Client: A phenylalanine on one of the target's helices stands out at this site, with both binder helices reaching toward it. The target is a PII-uridylyltransferase/glutamine-synthetase adenylyltransferase domain-containing protein from Acidobacteriota, possibly just one domain of it.

Target: MLDVYFATRYLQLRDRVPDEDDDRSTRGVLDRLYEAGSIETEDYAAMRDGYALLRALEHHLRLIVGRSTKLPATDHPALRDLARKLNYASANHLTEDLSAHMKKIRAAYDHITKG

Starting 65-residue minibinder: QSLAEKIQKMMREEFKYQLKTIPKLKGKLSDDQLKTLKKLARNHFNKYGEDYGISEEEFDAYMNA

Consultant: That is target F6, touched by Q18 and I22 on the binder's first helix and A41 on its second. All the structures and binding effects here come from computational prediction, not laboratory measurement.

Client: My claim is that E14W, Y17E and T36V together improve on the starting design. Agree or disagree?

Consultant: Disagree; this candidate is predicted to bind worse. On the first helix, W14 gains contact with target L54 and I105 but gives up the salt bridge to R106. Binder Y17 lies against target R106, Y109 and D110, whereas E17 only grazes R106. V36, on the second helix, still meets target L13. Losing the ring at 17 may outweigh anything tryptophan adds. The start remains the working design.

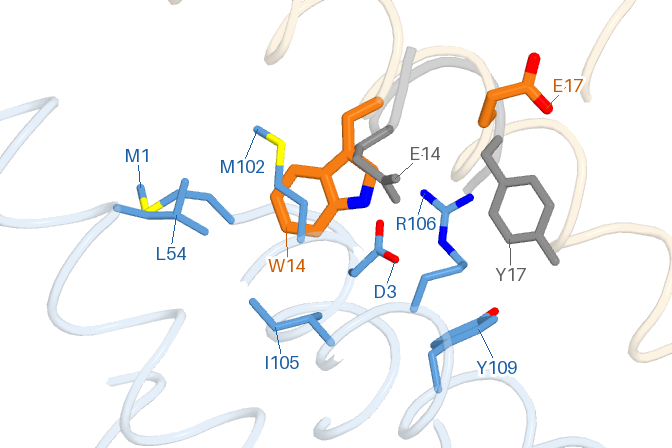
E14W and Y17E near target M102, R106 and Y109, with old side chains gray, new ones orange and target residues blue. Dashes in these pictures mark polar contacts in a single prediction; a bond that most other predictions lack is treated as absent in the text.

Client: If the working design acquires F15L and Y17K, which way does binding move?

Consultant: Sharply downward, the prediction says. Binder L15 retains the contact with target L2, but K17 scarcely reaches target R106 and loses tyrosine's hydrogen bonds to D110 and K114. Neither charge at 17 reproduces the ring's packing, which suggests that shape matters there.

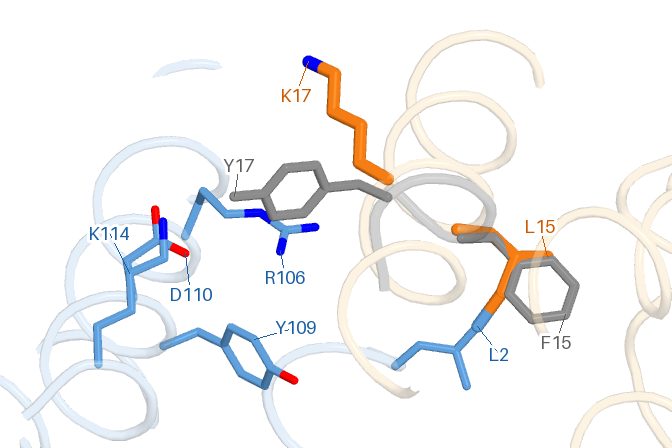
Y17K and F15L with target L2, R106, Y109, D110 and K114.

Client: I'm thinking about Q18W, Q33H and H44Y. Worth it?

Consultant: Probably not; binding is predicted to fall steeply. Binder W18 still touches target F6 and Y109 but loses glutamine's hydrogen bond to the D3 backbone. On the second helix, H33 likewise loses a bond to the target L13 backbone, while Y44 stays against target L2. The lost hydrogen bonds may contribute, as may the broken salt bridge from binder E14.

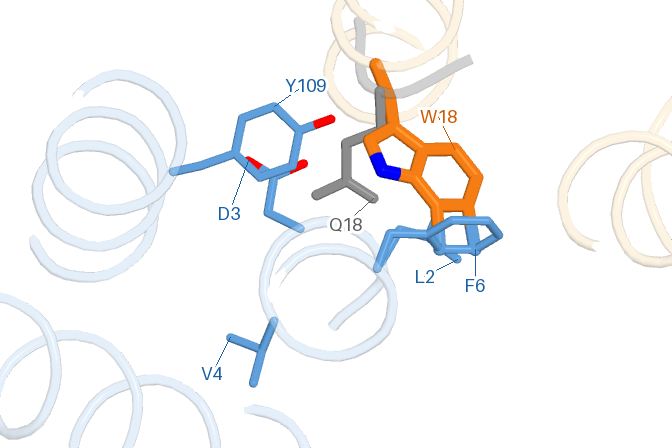
Q18W among target L2, D3, F6 and Y109.

Client: Can Y17D, Q18L and L37E be regarded as beneficial?

Consultant: No, they are predicted to be very detrimental. No reliable bound arrangement emerges, so the new contacts are unknown. The binder gives up its ring at 17, its amide at 18 and a second-helix leucine resting on target L13; any of these could matter.

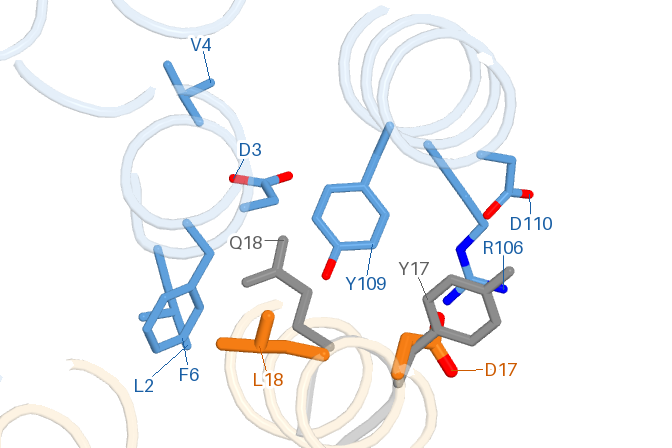
Q18L and Y17D laid onto the earlier design's pose, near target D3, F6, R106 and Y109.

Client: I claim that L25Y, K28D and H44L make a better binder. Do you agree?

Consultant: I disagree; predicted binding is about equal. Late in the first helix, Y25 keeps leucine's contacts with target Y10 and T113 and adds a hydrogen bond to Y109. Binder D28 bonds to target Y10 but leaves T113 and K114, and binder 44 switches from target L2 to Y5 and F6. With the binder's E14 salt bridge also gone, gains and losses may cancel. None of these mutations is kept.

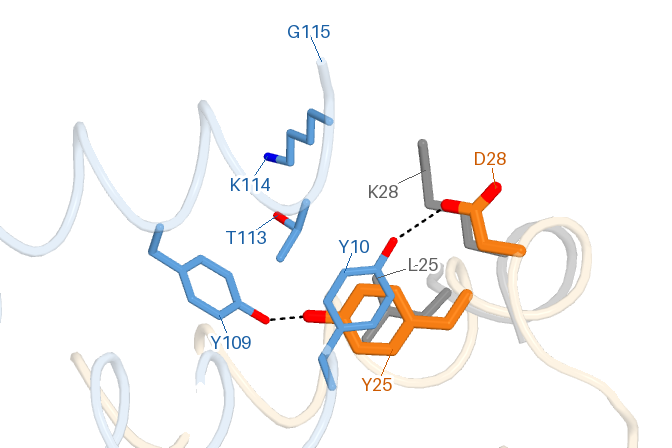
K28D and L25Y beside target Y10, Y109, T113 and K114.

Client: Suppose the working design takes on K6R, Q8R and E14F. Where does binding go?

Consultant: Upward, by prediction, and this becomes the working design. Binder E14 forms a salt bridge with target R106 but sits near the similarly charged D3. F14 removes that repulsion and spreads across target M102, I105, R106 and Y109, a patch that plausibly suits a ring. Earlier in the helix, R6 trades target T95 for a hydrogen bond to N92, and R8 touches target L61 as well as L71. The three mutations' contributions cannot be separated.

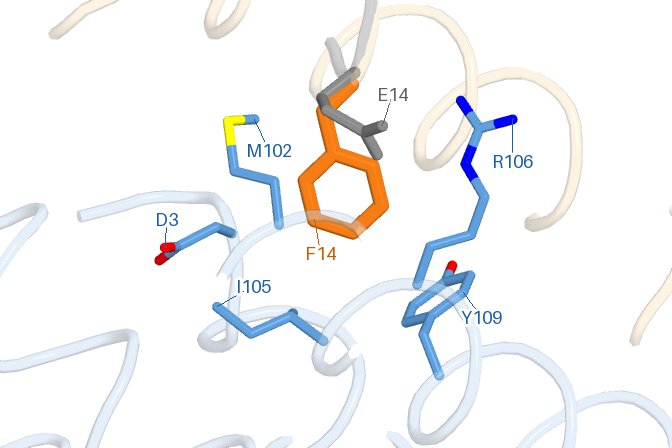
E14F among target D3, M102, I105, R106 and Y109.

Client: Are L3F, I7V and M10I worth making?

Consultant: Probably not; weaker binding is expected. All lie early in the first helix. F3 adds target L82 and T95, V7 exchanges target L61 for L71, and I10 keeps methionine's partners, target L98, S99 and M102. These contacts don't readily explain the decline.

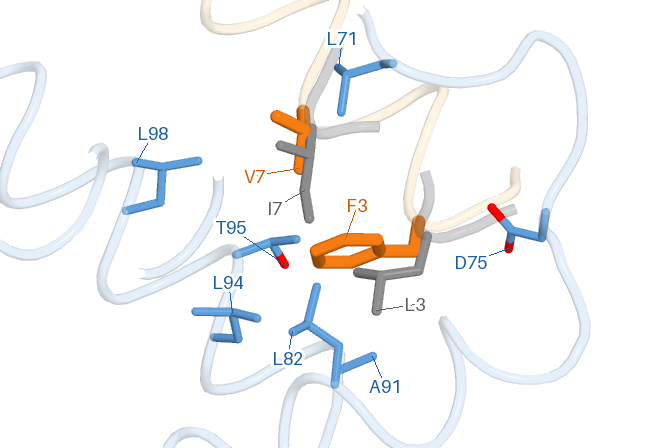
L3F and I7V near target L71, L82, L94 and L98.

Client: Would M10T, Q18V and L37E help the binder engage the target?

Consultant: No, the predicted harm is large, and the binder cannot be placed with confidence. Threonine and glutamate put polar groups where the working design has hydrophobic contacts. Valine also lacks the amide of binder Q18, which hydrogen-bonds to the target backbone at L2 and D3. Each is a possible cause.

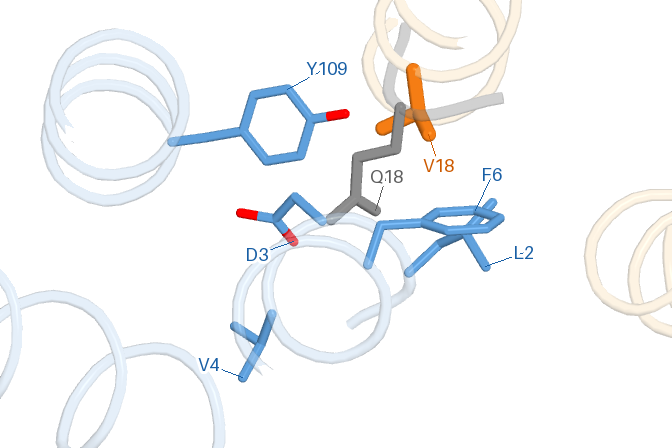
Q18V with target L2, D3, F6 and Y109.

Client: The L37K and H44F candidate beats the working design. Agree or disagree?

Consultant: Disagree; it is computed to bind far worse. Binder L37 rests on target R9 and L13, while K37 turns to target F6 and bonds to its backbone. F44 keeps histidine's contacts with target L2 and Y5. Binder Y17 also slips off target Y109 and D110, so a charge at 37 may disturb more than its neighbors.

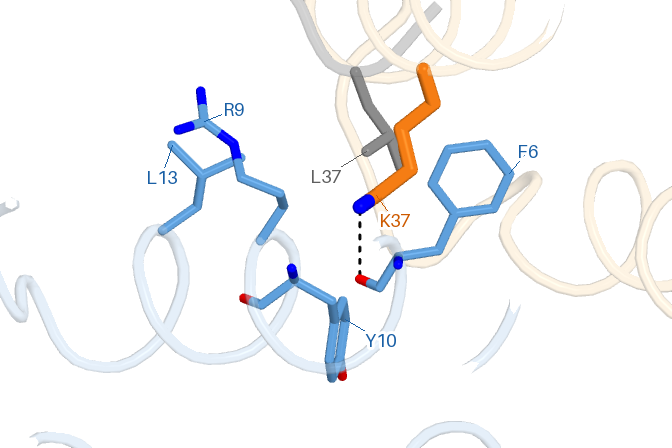
L37K beside target F6, R9, Y10 and L13.

Client: With M10Y, L37E and Y52L, which direction would binding take?

Consultant: Far downward, as modelled, with no dependable placement to inspect. Tyrosine at binder 10 may crowd the target helix around L98 and M102, and L52 replaces a second-helix ring that touches target L2. Every candidate carrying L37E behaves this way, though it never appears alone.

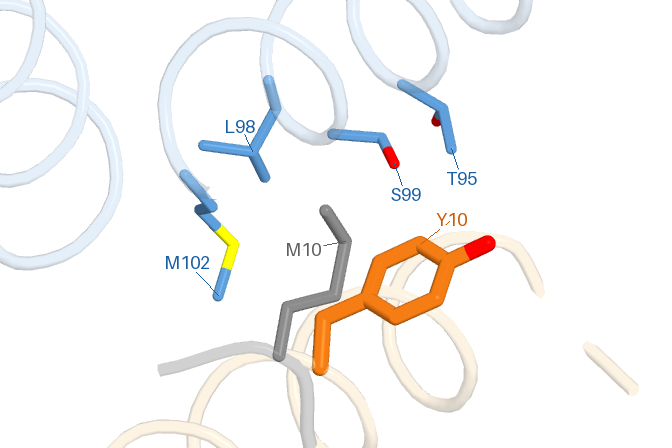
M10Y facing target T95, L98, S99 and M102.

Client: I'm considering M10L with L25T. Worth it?

Consultant: Probably not; a large drop in binding is predicted. Binder L10 keeps methionine's partners, but T25 holds only target Y10, where leucine also reaches T113. The whole binder shifts and loses contacts near its amino terminus. Since tyrosine at 25 spans both target residues in a neutral candidate, threonine may simply be too short.

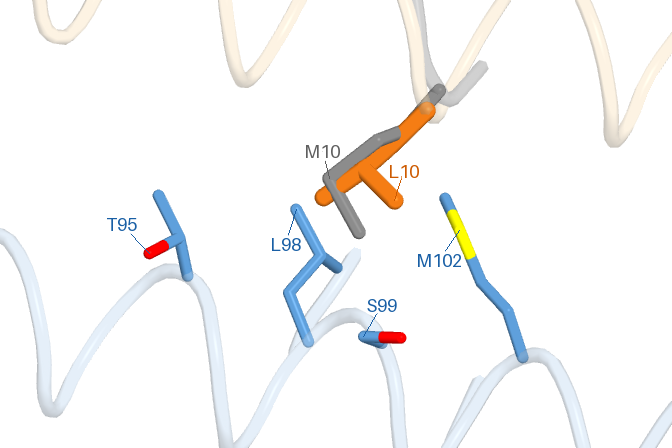
M10L with target T95, L98, S99 and M102.

Client: Can K24R and L40V be regarded as beneficial?

Consultant: Yes, they are predicted to improve binding, and both join the working design. On the first helix, K24 has no stable partner, whereas R24 reaches target T113 and K114, despite the latter's like charge. On the second, V40 keeps target R9 and adds Y5. Binder R8 also gains a hydrogen bond to the target L71 backbone. Either mutation could be responsible.

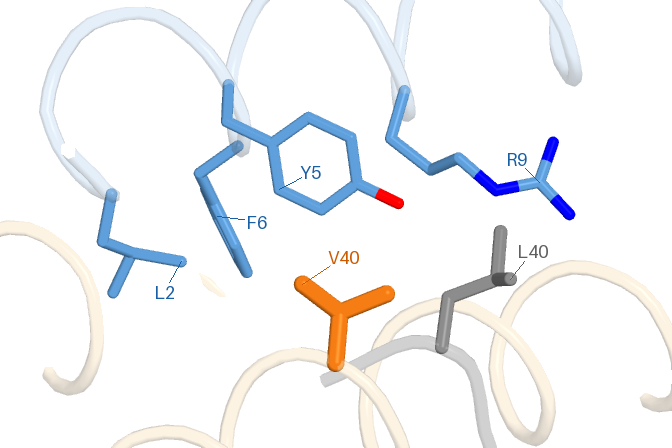
L40V near target L2, Y5, F6 and R9.

Client: I claim that T21N, V40M and A41L strengthen binding. Agreed?

Consultant: No, binding is predicted to weaken. On the first helix, N21 loses threonine's hydrogen bond to target Y109. Binder M40 leaves target Y5, while L41 presses against target Y5 and F6, where alanine only brushes F6. Extra bulk here may alter how the binder sits, as its R8 also loses the bond to target L71.

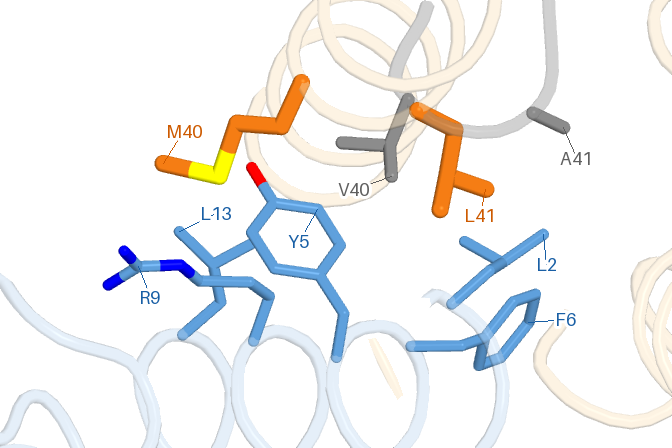
V40M and A41L beside target Y5, F6 and R9.

Client: If the working design acquires R8F, Q18L and I22K, how does binding move?

Consultant: Steeply downward in the prediction, which gives no trustworthy complex. The new side chains at binder 8 and 18 cannot make their predecessors' hydrogen bonds to the target backbone. K22 also brings a charge where isoleucine covers target F6, plausibly a poor exchange.

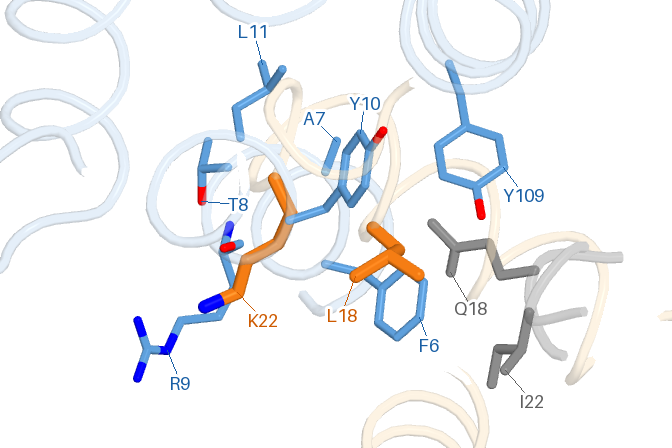
Q18L and I22K laid onto the earlier design's pose, near target F6, Y10 and Y109.

Client: What about R8Y and I22N? Worth trying?

Consultant: Probably not; much weaker binding is expected, and the placement is again uncertain. Binder R8 bonds to the backbone of target loop residues L71 and P72, which tyrosine may not manage. Asparagine at 22, like lysine, may be too polar for target F6. The two positions change together, so their effects remain entangled.

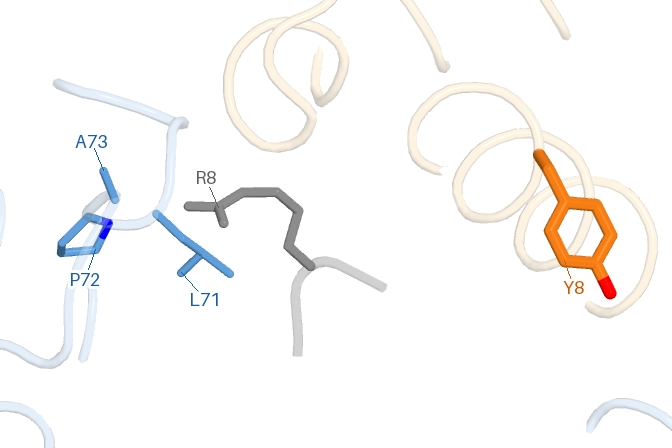
R8Y laid onto the earlier design's pose, beside target L71, P72 and A73.

Client: Do A4P, Y17K and Y48Q benefit engagement of the target?

Consultant: No, they are modelled as strongly detrimental. Near the start of the first helix, residue 4 moves from target P72 to L79. On the second, Q48 trades target T69 for a hydrogen bond to E58. Binder K17 again only skims target R106, leaving Y109 and D110, and that repeated loss makes it a likely contributor.

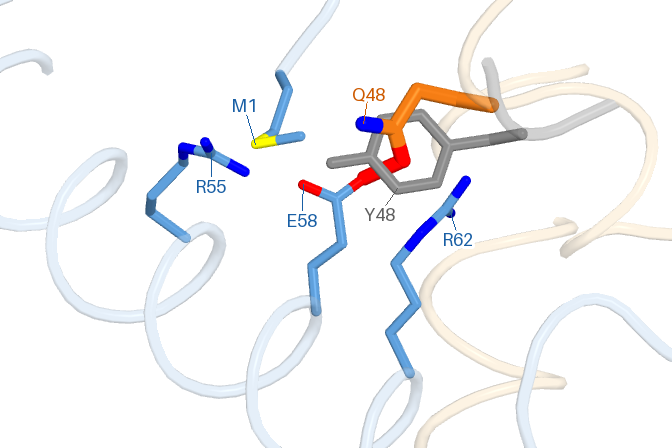
Y48Q with the old binder laid onto the new pose, near target M1, R55, E58 and R62.

Client: I7V, R8E and L37H give a better binder. Agree or disagree?

Consultant: Disagree; predicted binding is far worse. Binder V7 loses target L57, E8 lets go of the target loop, and the binder changes position. Glutamate cannot donate hydrogen bonds as arginine does, which may explain that release. Binder H37 keeps all of leucine's partners, so the contacts don't reveal its effect.

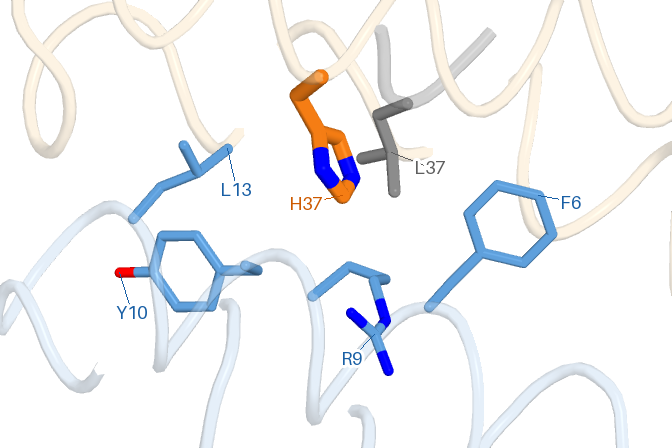
L37H among target F6, R9, Y10 and L13.

Client: Suppose the binder takes M11I and F14L. Which way does binding go?

Consultant: Downward, according to the prediction. In the middle of the first helix, I11 retains target L54 and M102 but loses M1, and L14 no longer reaches target Y109. Both remain hydrophobic, so shorter reach is the likelier problem.

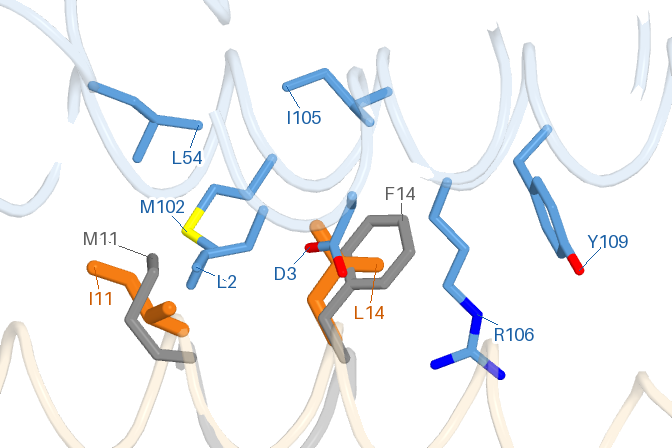
F14L and M11I near target L54, M102, I105 and Y109.

Client: I'm thinking about M10I, Y17F and H44Q. Worth it?

Consultant: Probably, yes. A gain in binding is predicted, and all three are kept. Binder I10 adds target T95 and M102 to L98 and S99. F17 loses the hydroxyl's bond to target D110 yet still lies against R106, Y109 and D110, supporting the idea that the ring is what counts. Q44 stays on target L2. M10I also appears in an earlier candidate predicted to bind worse, so it cannot be credited alone.

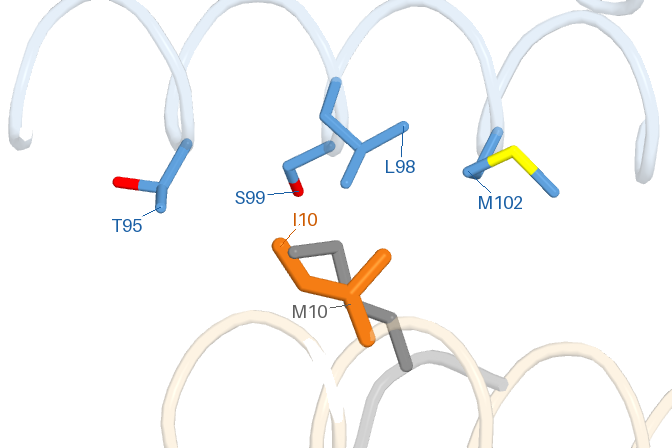
M10I against target T95, L98, S99 and M102.

Client: Which design comes out best overall?

Consultant: That one, which carries K6R, Q8R, M10I, E14F, Y17F, K24R, L40V and H44Q. It is predicted to bind far better than the start, and its interface is modelled with confidence.

Its sequence is: QSLAERIRKIMREFFKFQLKTIPRLKGKLSDDQLKTLKKVARNQFNKYGEDYGISEEEFDAYMNA

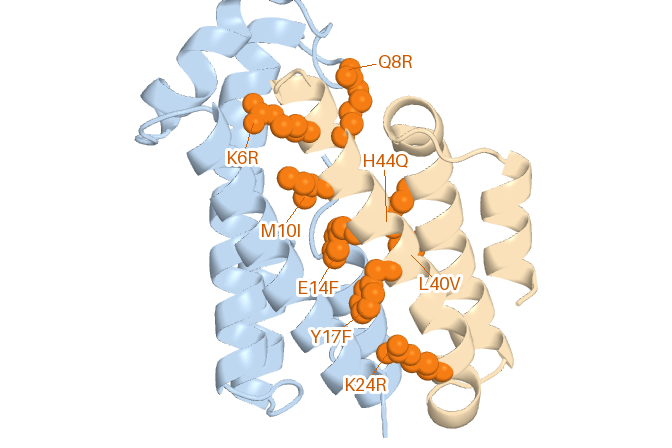
The whole final complex, with the target pale blue, the binder pale orange and side chains that differ from the start as orange spheres.

Client: So what does this target want from a binder?

Consultant: The predictions favor a largely hydrophobic first-helix face, with phenylalanine at binder 14 and an aromatic ring at 17 covering the target helix from M102 to D110. They favor isoleucine at binder 7 and methionine at 11 for reach, and nonpolar side chains at 22, 25 and 37 against target F6, Y10, L13 and T113. Polar groups fit around these: glutamine at binder 18, and arginines at 6 by target N92, at 8 by the L71 backbone, and at 24, which ends up in a salt bridge with target D110. Compact residues appear to suit binder 40 and 41, while 44 seems more permissive.

The predictions disfavor candidates with a charge at binder 17 or 37, a polar residue at 22, a hydrophobic replacement at 18, or the loss of arginine at 8. Because the mutations all come in groups, each of these preferences is an inference.